# Side-chain substitutions in a minibinder directed at NusB

A binder at this site on the bacterial transcription antitermination protein NusB has to cover nonpolar helical surface while accommodating the acids, amides and loop backbone interspersed with it. Burying such polar groups generally costs energy unless new partners replace the water they lose.

Target sequence: MSLDTPDAGSRWTGRHNARAAALQALYECEIGGLTPQQALGVLHHAGPPDVTDPGESEHAFVIALVKGAIANRVALDERIGDAAKNWRVERMAVLDRLVMQLAVEEMMSHRDSPPRVVISEAIELARAFSGEEAAKFVNGVLDGVFRKLKDEGLVDQ

Starting 64-residue binder: MEKIVEELYEALEKSPREKFFDSFPWSEKYTKKYLKGMFKHFKEENPDKSDEEVVEMVKKILSK

The two are predicted to dock like this:
């Protein structure tokens, strides 16, 4: 996979792992029954994930993504559902929905993350956990979300 | 604390979460830090419960 090969060095490796850690925390809320406070508390006690990149700034990024995704869940699900052209958000595979929630949260709240990178990272997570069909679905939905956010002036790229 | 974390790690290996955790790129060391974080946070929420009771609470989460 060309997306699995570093293209300009490894400057995005730490953030890929940070996004994966955020996905794990949201998964524990969804499946494990953790409250948002519990999920964040676990992350605070665990510290940064093992990565080849710096840990402390990536730890803060993980916390911010999880907090934002939880706080904005209704709005995130609305944008995903609108781009998917129906109210099937609750019928989506859990991991696919969570991957998309994180991606939309990052596009809206983290200006230093280019939206195309965010989408590419989300596609990689979906492929890794749910397979190629899920990756294609996530790609289509997130592209639709991105175009709408751009039309609304909420993202620059 | 190491004994508690090892017990939780063994429970994770037997749980439906094992494949999910194993899919992440991080080491066994970080997985154990995560489990330690679960224990510590739940102990903070339940200061009147024994360590064994908190371990069982975490195990129930892992079994889902």
């Amino acid at each position: 996979m060309s997306l699995d090969t570093p293209d300009a060095g490894s400057r995005w490796t730490g953030r890929h792992n940070a996004r994966a850690a955020a996905l794990q925390a949201l998964y524990e809320c969804e499946i494990g029954g953790l409250t948002p406070q519990q999920a964040l508390g676990v992350l605070h006690h665990a510290g940064p994930p093992d990565v080849t990149d710096p840990g402390e700034s990536e730890h803060a990024f993980v916390i911010a993504l999880v907090k934002g995704a939880i706080a904005n869940r209704v709005a995130l699900d609305e944008r995903i559902g609108d781009a998917a052209k129906n109210w099937r958000v609750e019928r989506m595979a859990v991991l696919d929905r969570l991957v998309m929630q994180l991606a939309v949260e990052e596009m809206m709240s983290h200006r230093d993350s280019p939206p195309r990178v965010v989408i590419s990272e989300a596609i990689e997570l979906a492929r890794a956990f749910s397979g190629e069909e899920a990756a294609k679905f996530v790609n289509g939905v997130l592209d639709g979300v991105f175009r709408k956010l751009k039309d609304e002036g909420l993202v620059d790229q | 604390m190491e004994k508690i974390v090892e017990e939780l790690y063994e429970a994770l290996e037997k749980s439906p979460r094992e494949k999910f955790f194993d899919s992440f790129p991080w080491s066994e060391k970080y997985t154990k830090k995560y489990l330690k974080g679960m224990f510590k946070h739940f102990k903070e929420e339940n200061p009147d419960k024994s360590d064994e009771e908190v371990v069982e609470m975490v195990k129930k989460i892992l079994s889902k």

All structures and outcomes came from computation, and none was measured experimentally. Substitutions refer to the binder, and each variant was compared with its parent, the best design up to that point.

## 1. R17Q

The predicted effect of R17Q on binding was a gain. In binder helix 2, the arginine's salt bridge with target E28 gave way to a glutamine hydrogen bond, and binder Y34 also met E28. A neutral amide may satisfy this carboxylate at a lower desolvation cost. The variant became the parent.

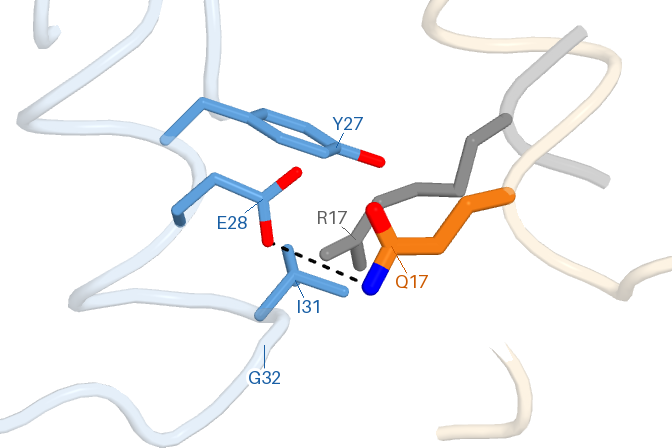
R17Q beside target Y27, E28, I31 and G32, with the old side chain gray, the new one orange and target residues blue. The close-ups each come from a single predicted structure, whose polar contacts are dashed; the text follows the consensus of the predictions, so the two can differ.

## 2. F21W/S23K/K40I/I61V

Modelled binding improved with F21W/S23K/K40I/I61V. Binder F21 had only grazed target Q24 and E28, whereas tryptophan, which has a ring NH, hydrogen-bonded to E28. The other substitutions preserved their target partners: F129 for K23, H45 for I40, and G32 and L34 for V61. Binder W26 and Y30 gained hydrogen bonds, while K33 lost one. No substitution could be credited individually, and all four were carried forward.

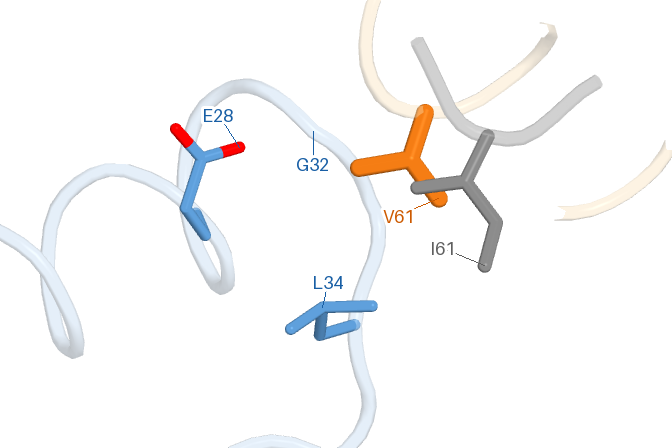
I61V with target E28, G32 and L34.

## 3. K64R

The K64R variant was predicted to be impaired. The binder's C-terminal lysine had rested against target I31 and G32, while arginine reached only G32. With the charge conserved, side-chain shape may have mattered. The parent was retained.

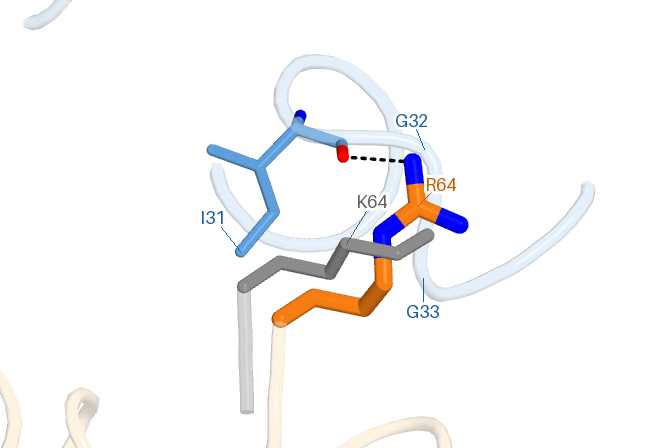
K64R with target I31, G32 and G33.

## 4. K23Y/S27H/Y30R/H41L

For K23Y/S27H/Y30R/H41L, the prediction was a loss. Binder Y23 added a hydrogen bond to target H16, and L41 extended its contacts to target V42 and H45. However, binder H27 found no stable partner, and R30 kept only P49 of the target's A46–P49 stretch. Binder W21 and W26 also lost their hydrogen bonds. The cause could not be isolated, and the set was discarded.

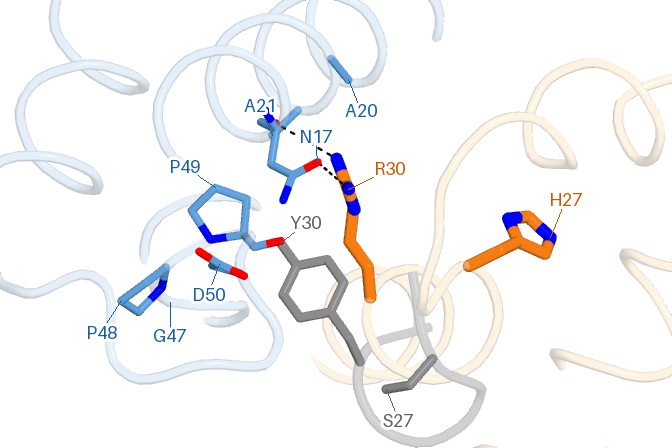
Y30R and S27H near target N17, A20, A21 and G47–D50.

## 5. F20R

Computed binding deteriorated with F20R. The phenylalanine in binder helix 2 had nestled among target Q24, Y27, L95 and F129, of which arginine retained only Y27. A flexible, charged side chain was probably a poor replacement for a ring in this largely nonpolar patch. F20 was kept.

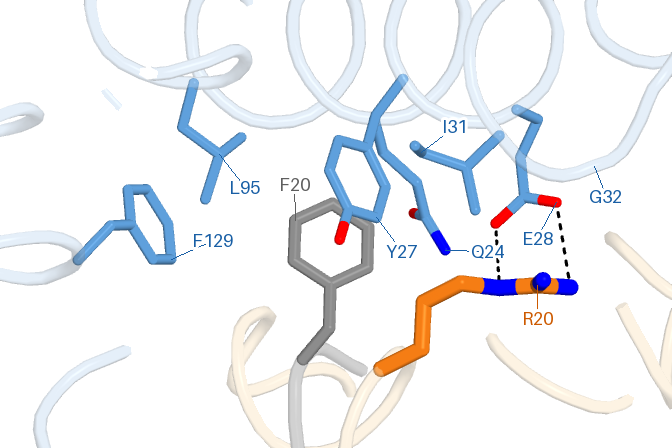
F20R with target Q24, Y27, L95 and F129.

## 6. Y30R

On its own, Y30R left predicted binding about unchanged. The tyrosine in binder helix 3 had lain against target A46, P48 and P49 and hydrogen-bonded to the G47 backbone. Arginine instead bonded to the backbone of A46, G47 and P48 and touched D50. These polar contacts apparently offset the lost ring packing, but the parent stayed in place.

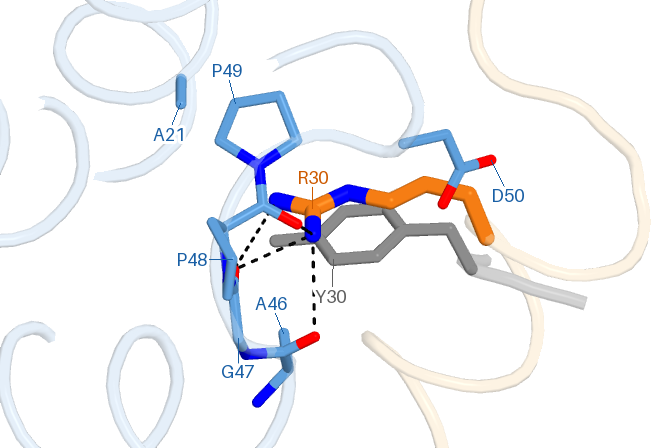
Y30R with target A21 and A46–D50.

## 7. Q17L

The binding prediction for Q17L was a loss. Glutamine had touched target Y27 and hydrogen-bonded to E28, whereas leucine made no lasting contact with the target. Its inability to donate a hydrogen bond to the carboxylate was a likely factor. Q17 was retained.

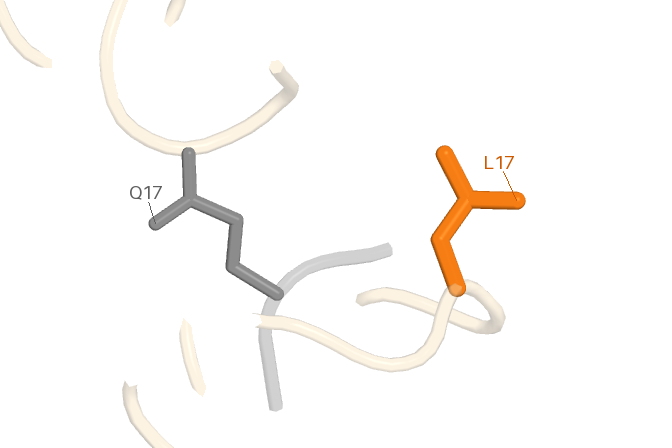
Q17L with the old binder laid onto the new pose and no target residue close enough to be drawn.

## 8. E45Y

Modelled binding weakened with E45Y. The glutamate in binder helix 3 had lain alongside target Q38 and hydrogen-bonded to it, and tyrosine formed no persistent contact in its place. A carboxylate is a good acceptor for an amide NH, and the bulky ring seemed unable to fill that role. The substitution was dropped.

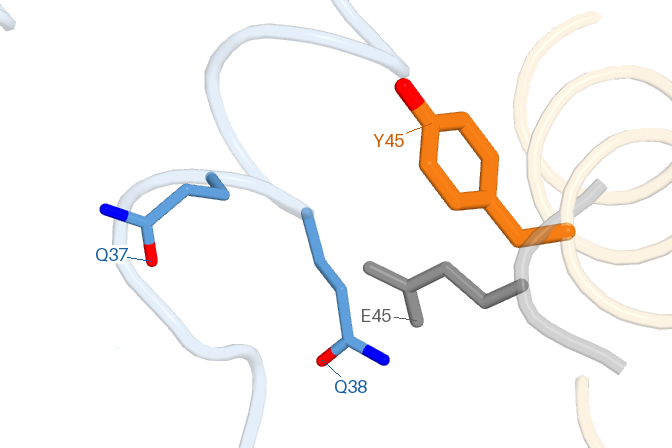
E45Y with target Q37 and Q38.

## 9. K64E

The K64E variant was predicted to be severely impaired and was rejected. Glutamate touched target I31 and G32 just as lysine had, so the contacts did not explain the result. Charge reversal may have contributed, given the target's acidic E28 on the same helix.

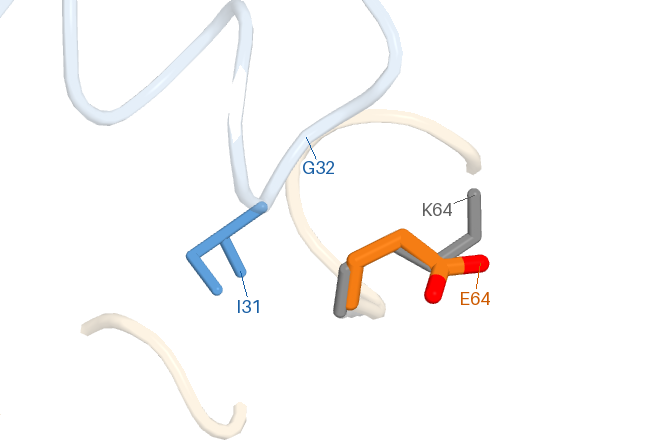
K64E with target I31 and G32.

## 10. Q17M/W21F/F24L/Y30Q

The computed result for Q17M/W21F/F24L/Y30Q was a large loss. Binder M17 and F21 both gave up hydrogen bonds to target E28. Binder L24 kept target F129 but lost A20 and Q24, and binder Q30 shifted toward target D50. Removing the donors to E28 was a plausible cause, although the combination prevented attribution. The parent was unchanged.

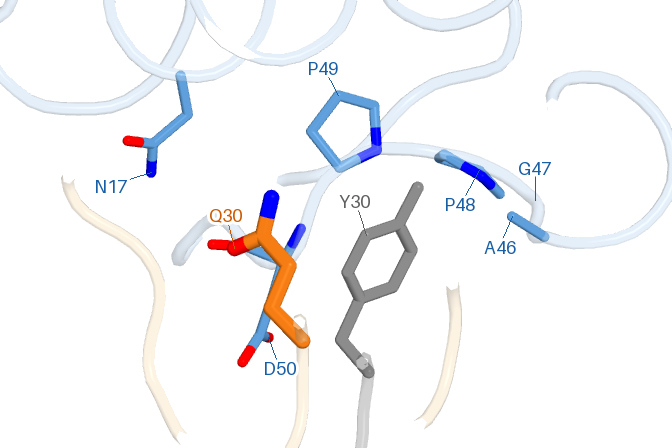
Y30Q with target N17 and A46–D50.

## 11. F24L

Predicted binding improved with F24L alone. In the loop after binder helix 2, leucine retained the phenylalanine's contacts with target Q24 and F129 but released A20, which binder P25 then met. Binder H41 gained target H45, while binder W26 lost its hydrogen bond to target Q24. The smaller side chain may have let the loop settle more favorably. This variant became the parent.

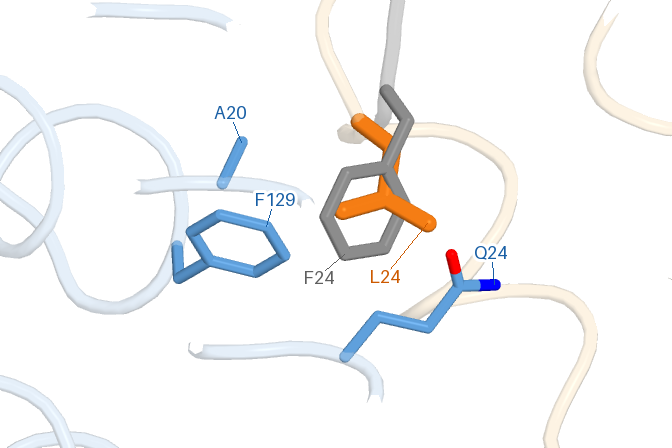
F24L with target A20, Q24 and F129.

## 12. F20L

The F20L variant was expected to bind less well. Leucine held on to target Y27, L95 and F129 but lacked the phenylalanine's reach to L23 and Q24. Binder W21 also lost its hydrogen bond to target E28. Hydrophobicity alone appeared insufficient here, and F20 was retained.

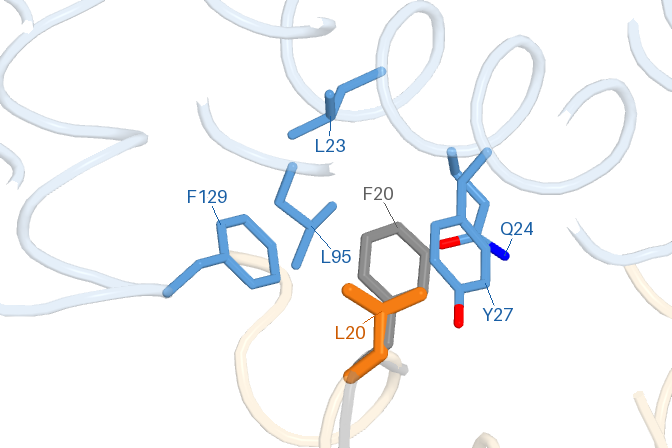
F20L with target L23, Q24, Y27, L95 and F129.

## 13. P25S/W26M/G37L/F42L

Modelled binding fell sharply with P25S/W26M/G37L/F42L. In the binder loop, S25 lost the proline's contacts with target H16 and A20, and M26 gave up target N17, A20 and A21 while gaining Q24. In binder helix 3, L37 pressed against target H45 and A46, and L42 still met Q38, but I40, H41 and E44 all lost target H45. Either a loosened loop or crowding by L37 could have contributed. None of the substitutions was kept.

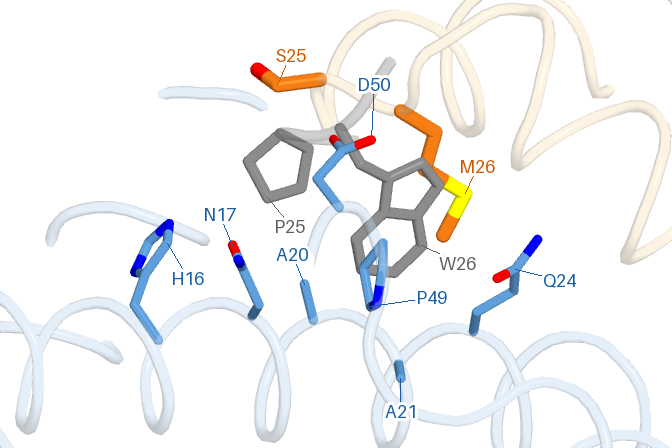
W26M and P25S with target H16, N17, A20, A21, Q24, P49 and D50.

## 14. V61L

Binding was predicted to be impaired by V61L. Both side chains, in binder helix 4, touched target G32 and L34, so the local contacts offered no explanation. Binder F42 lost target Q38, possibly reflecting a small displacement by the longer leucine. V61 was kept.

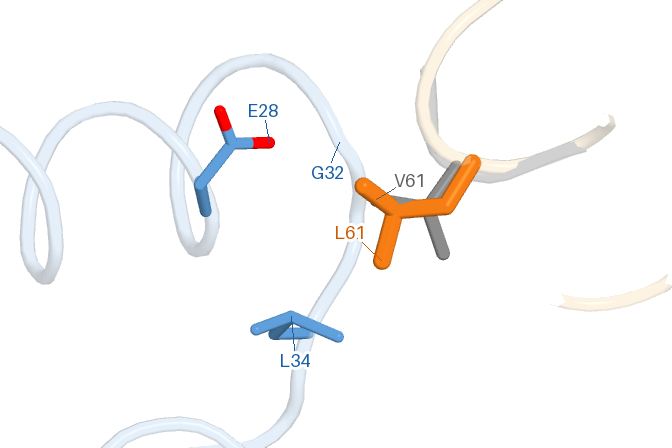
V61L with target E28, G32 and L34.

## 15. K64Y

The prediction for K64Y was a loss. Lysine touched only target G32 in this parent, and tyrosine exchanged that contact for I31. The exchange explained little, although an aromatic ring would supply neither the lysine's charge nor its flexibility. The parent was retained.

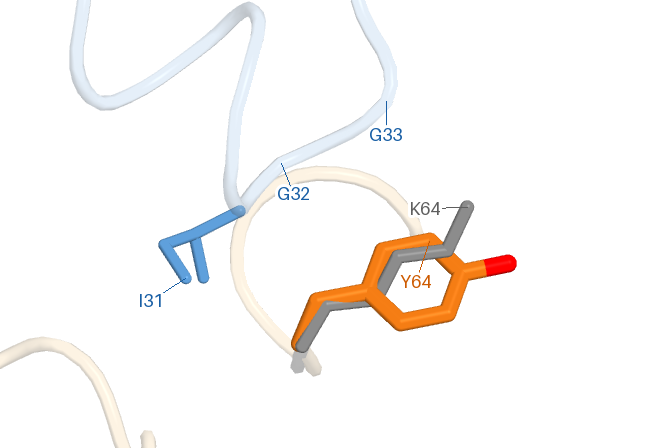
K64Y with target I31, G32 and G33.

## 16. F20I

Computed binding declined with F20I. Isoleucine kept target Y27 and F129 but lost L23, Q24 and L95, and binder W21 again lost its hydrogen bond to target E28. Together with the arginine and leucine variants, this suggested that the patch needed the breadth of a ring. F20 stayed.

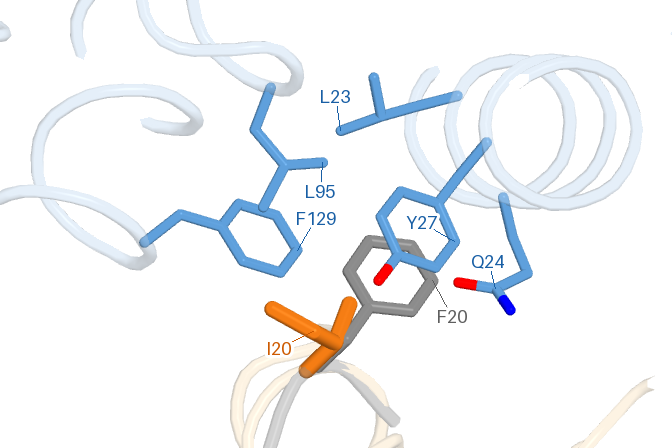
F20I with target L23, Q24, Y27, L95 and F129.

## 17. W26F

The W26F variant was predicted to be improved. In the binder loop, phenylalanine touched the same target residues as tryptophan: N17, A20, A21 and P49. The contacts therefore did not account for the gain, though the smaller ring may have fitted more easily. The substitution was carried forward.

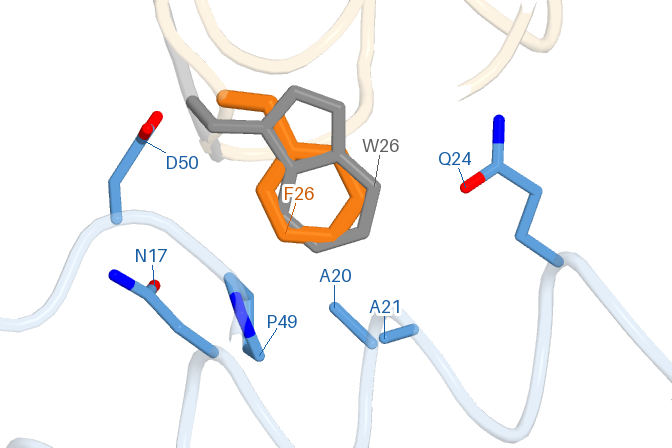
W26F with target N17, A20, A21, Q24, P49 and D50.

## 18. Q17K

The modelled effect of Q17K was a large loss. Lysine kept the contact with target Y27 and replaced the glutamine's hydrogen bond to E28 with a salt bridge. As with the original arginine, desolvating a charge may have cost more than the ion pair returned. Q17 was retained.

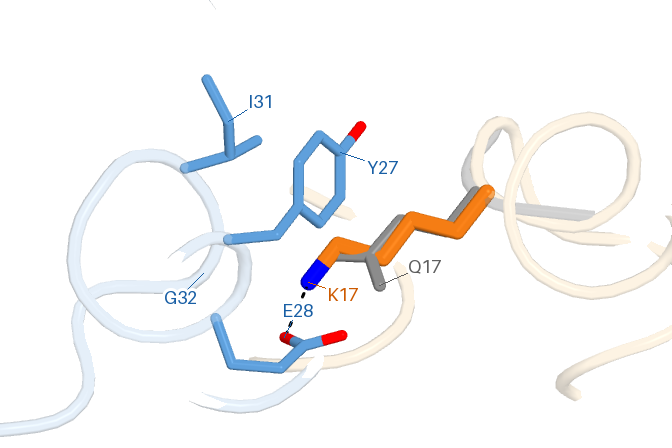
Q17K with target Y27, E28, I31 and G32.

## What the predictions favor at this site

The best design was variant 17, carrying R17Q/F21W/S23K/F24L/W26F/K40I/I61V. Its interface was modelled with confidence, and its predicted binding was far better than that of the starting design.

Final sequence: MEKIVEELYEALEKSPQEKFWDKLPFSEKYTKKYLKGMFIHFKEENPDKSDEEVVEMVKKVLSK

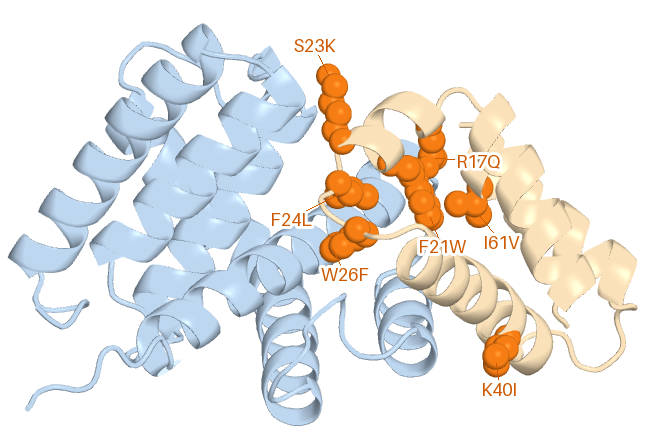
The final complex, with the target pale blue, the binder pale orange and side chains that differ from the start as orange spheres.

The predictions favored a nonpolar core built on binder F20, whose ring spanned target Q24, Y27, L95 and F129. Beside it, leucine at binder position 24 and phenylalanine at 26 outperformed larger side chains. Target E28 was best served by neutral donors, Q17 and W21, although the contribution of W21 was never isolated.

Toward the edges, binder position 30 accepted tyrosine or arginine, both able to hydrogen-bond to the target's loop backbone. Binder E45 paired with target Q38, and binder V61 and K64 covered the region around target G32.

The computed results argued against aliphatic or charged replacements for binder F20, a cation or leucine at 17, tyrosine at 45 and leucine at 61. Every replacement tried for K64 lowered predicted binding, the acidic one most of all.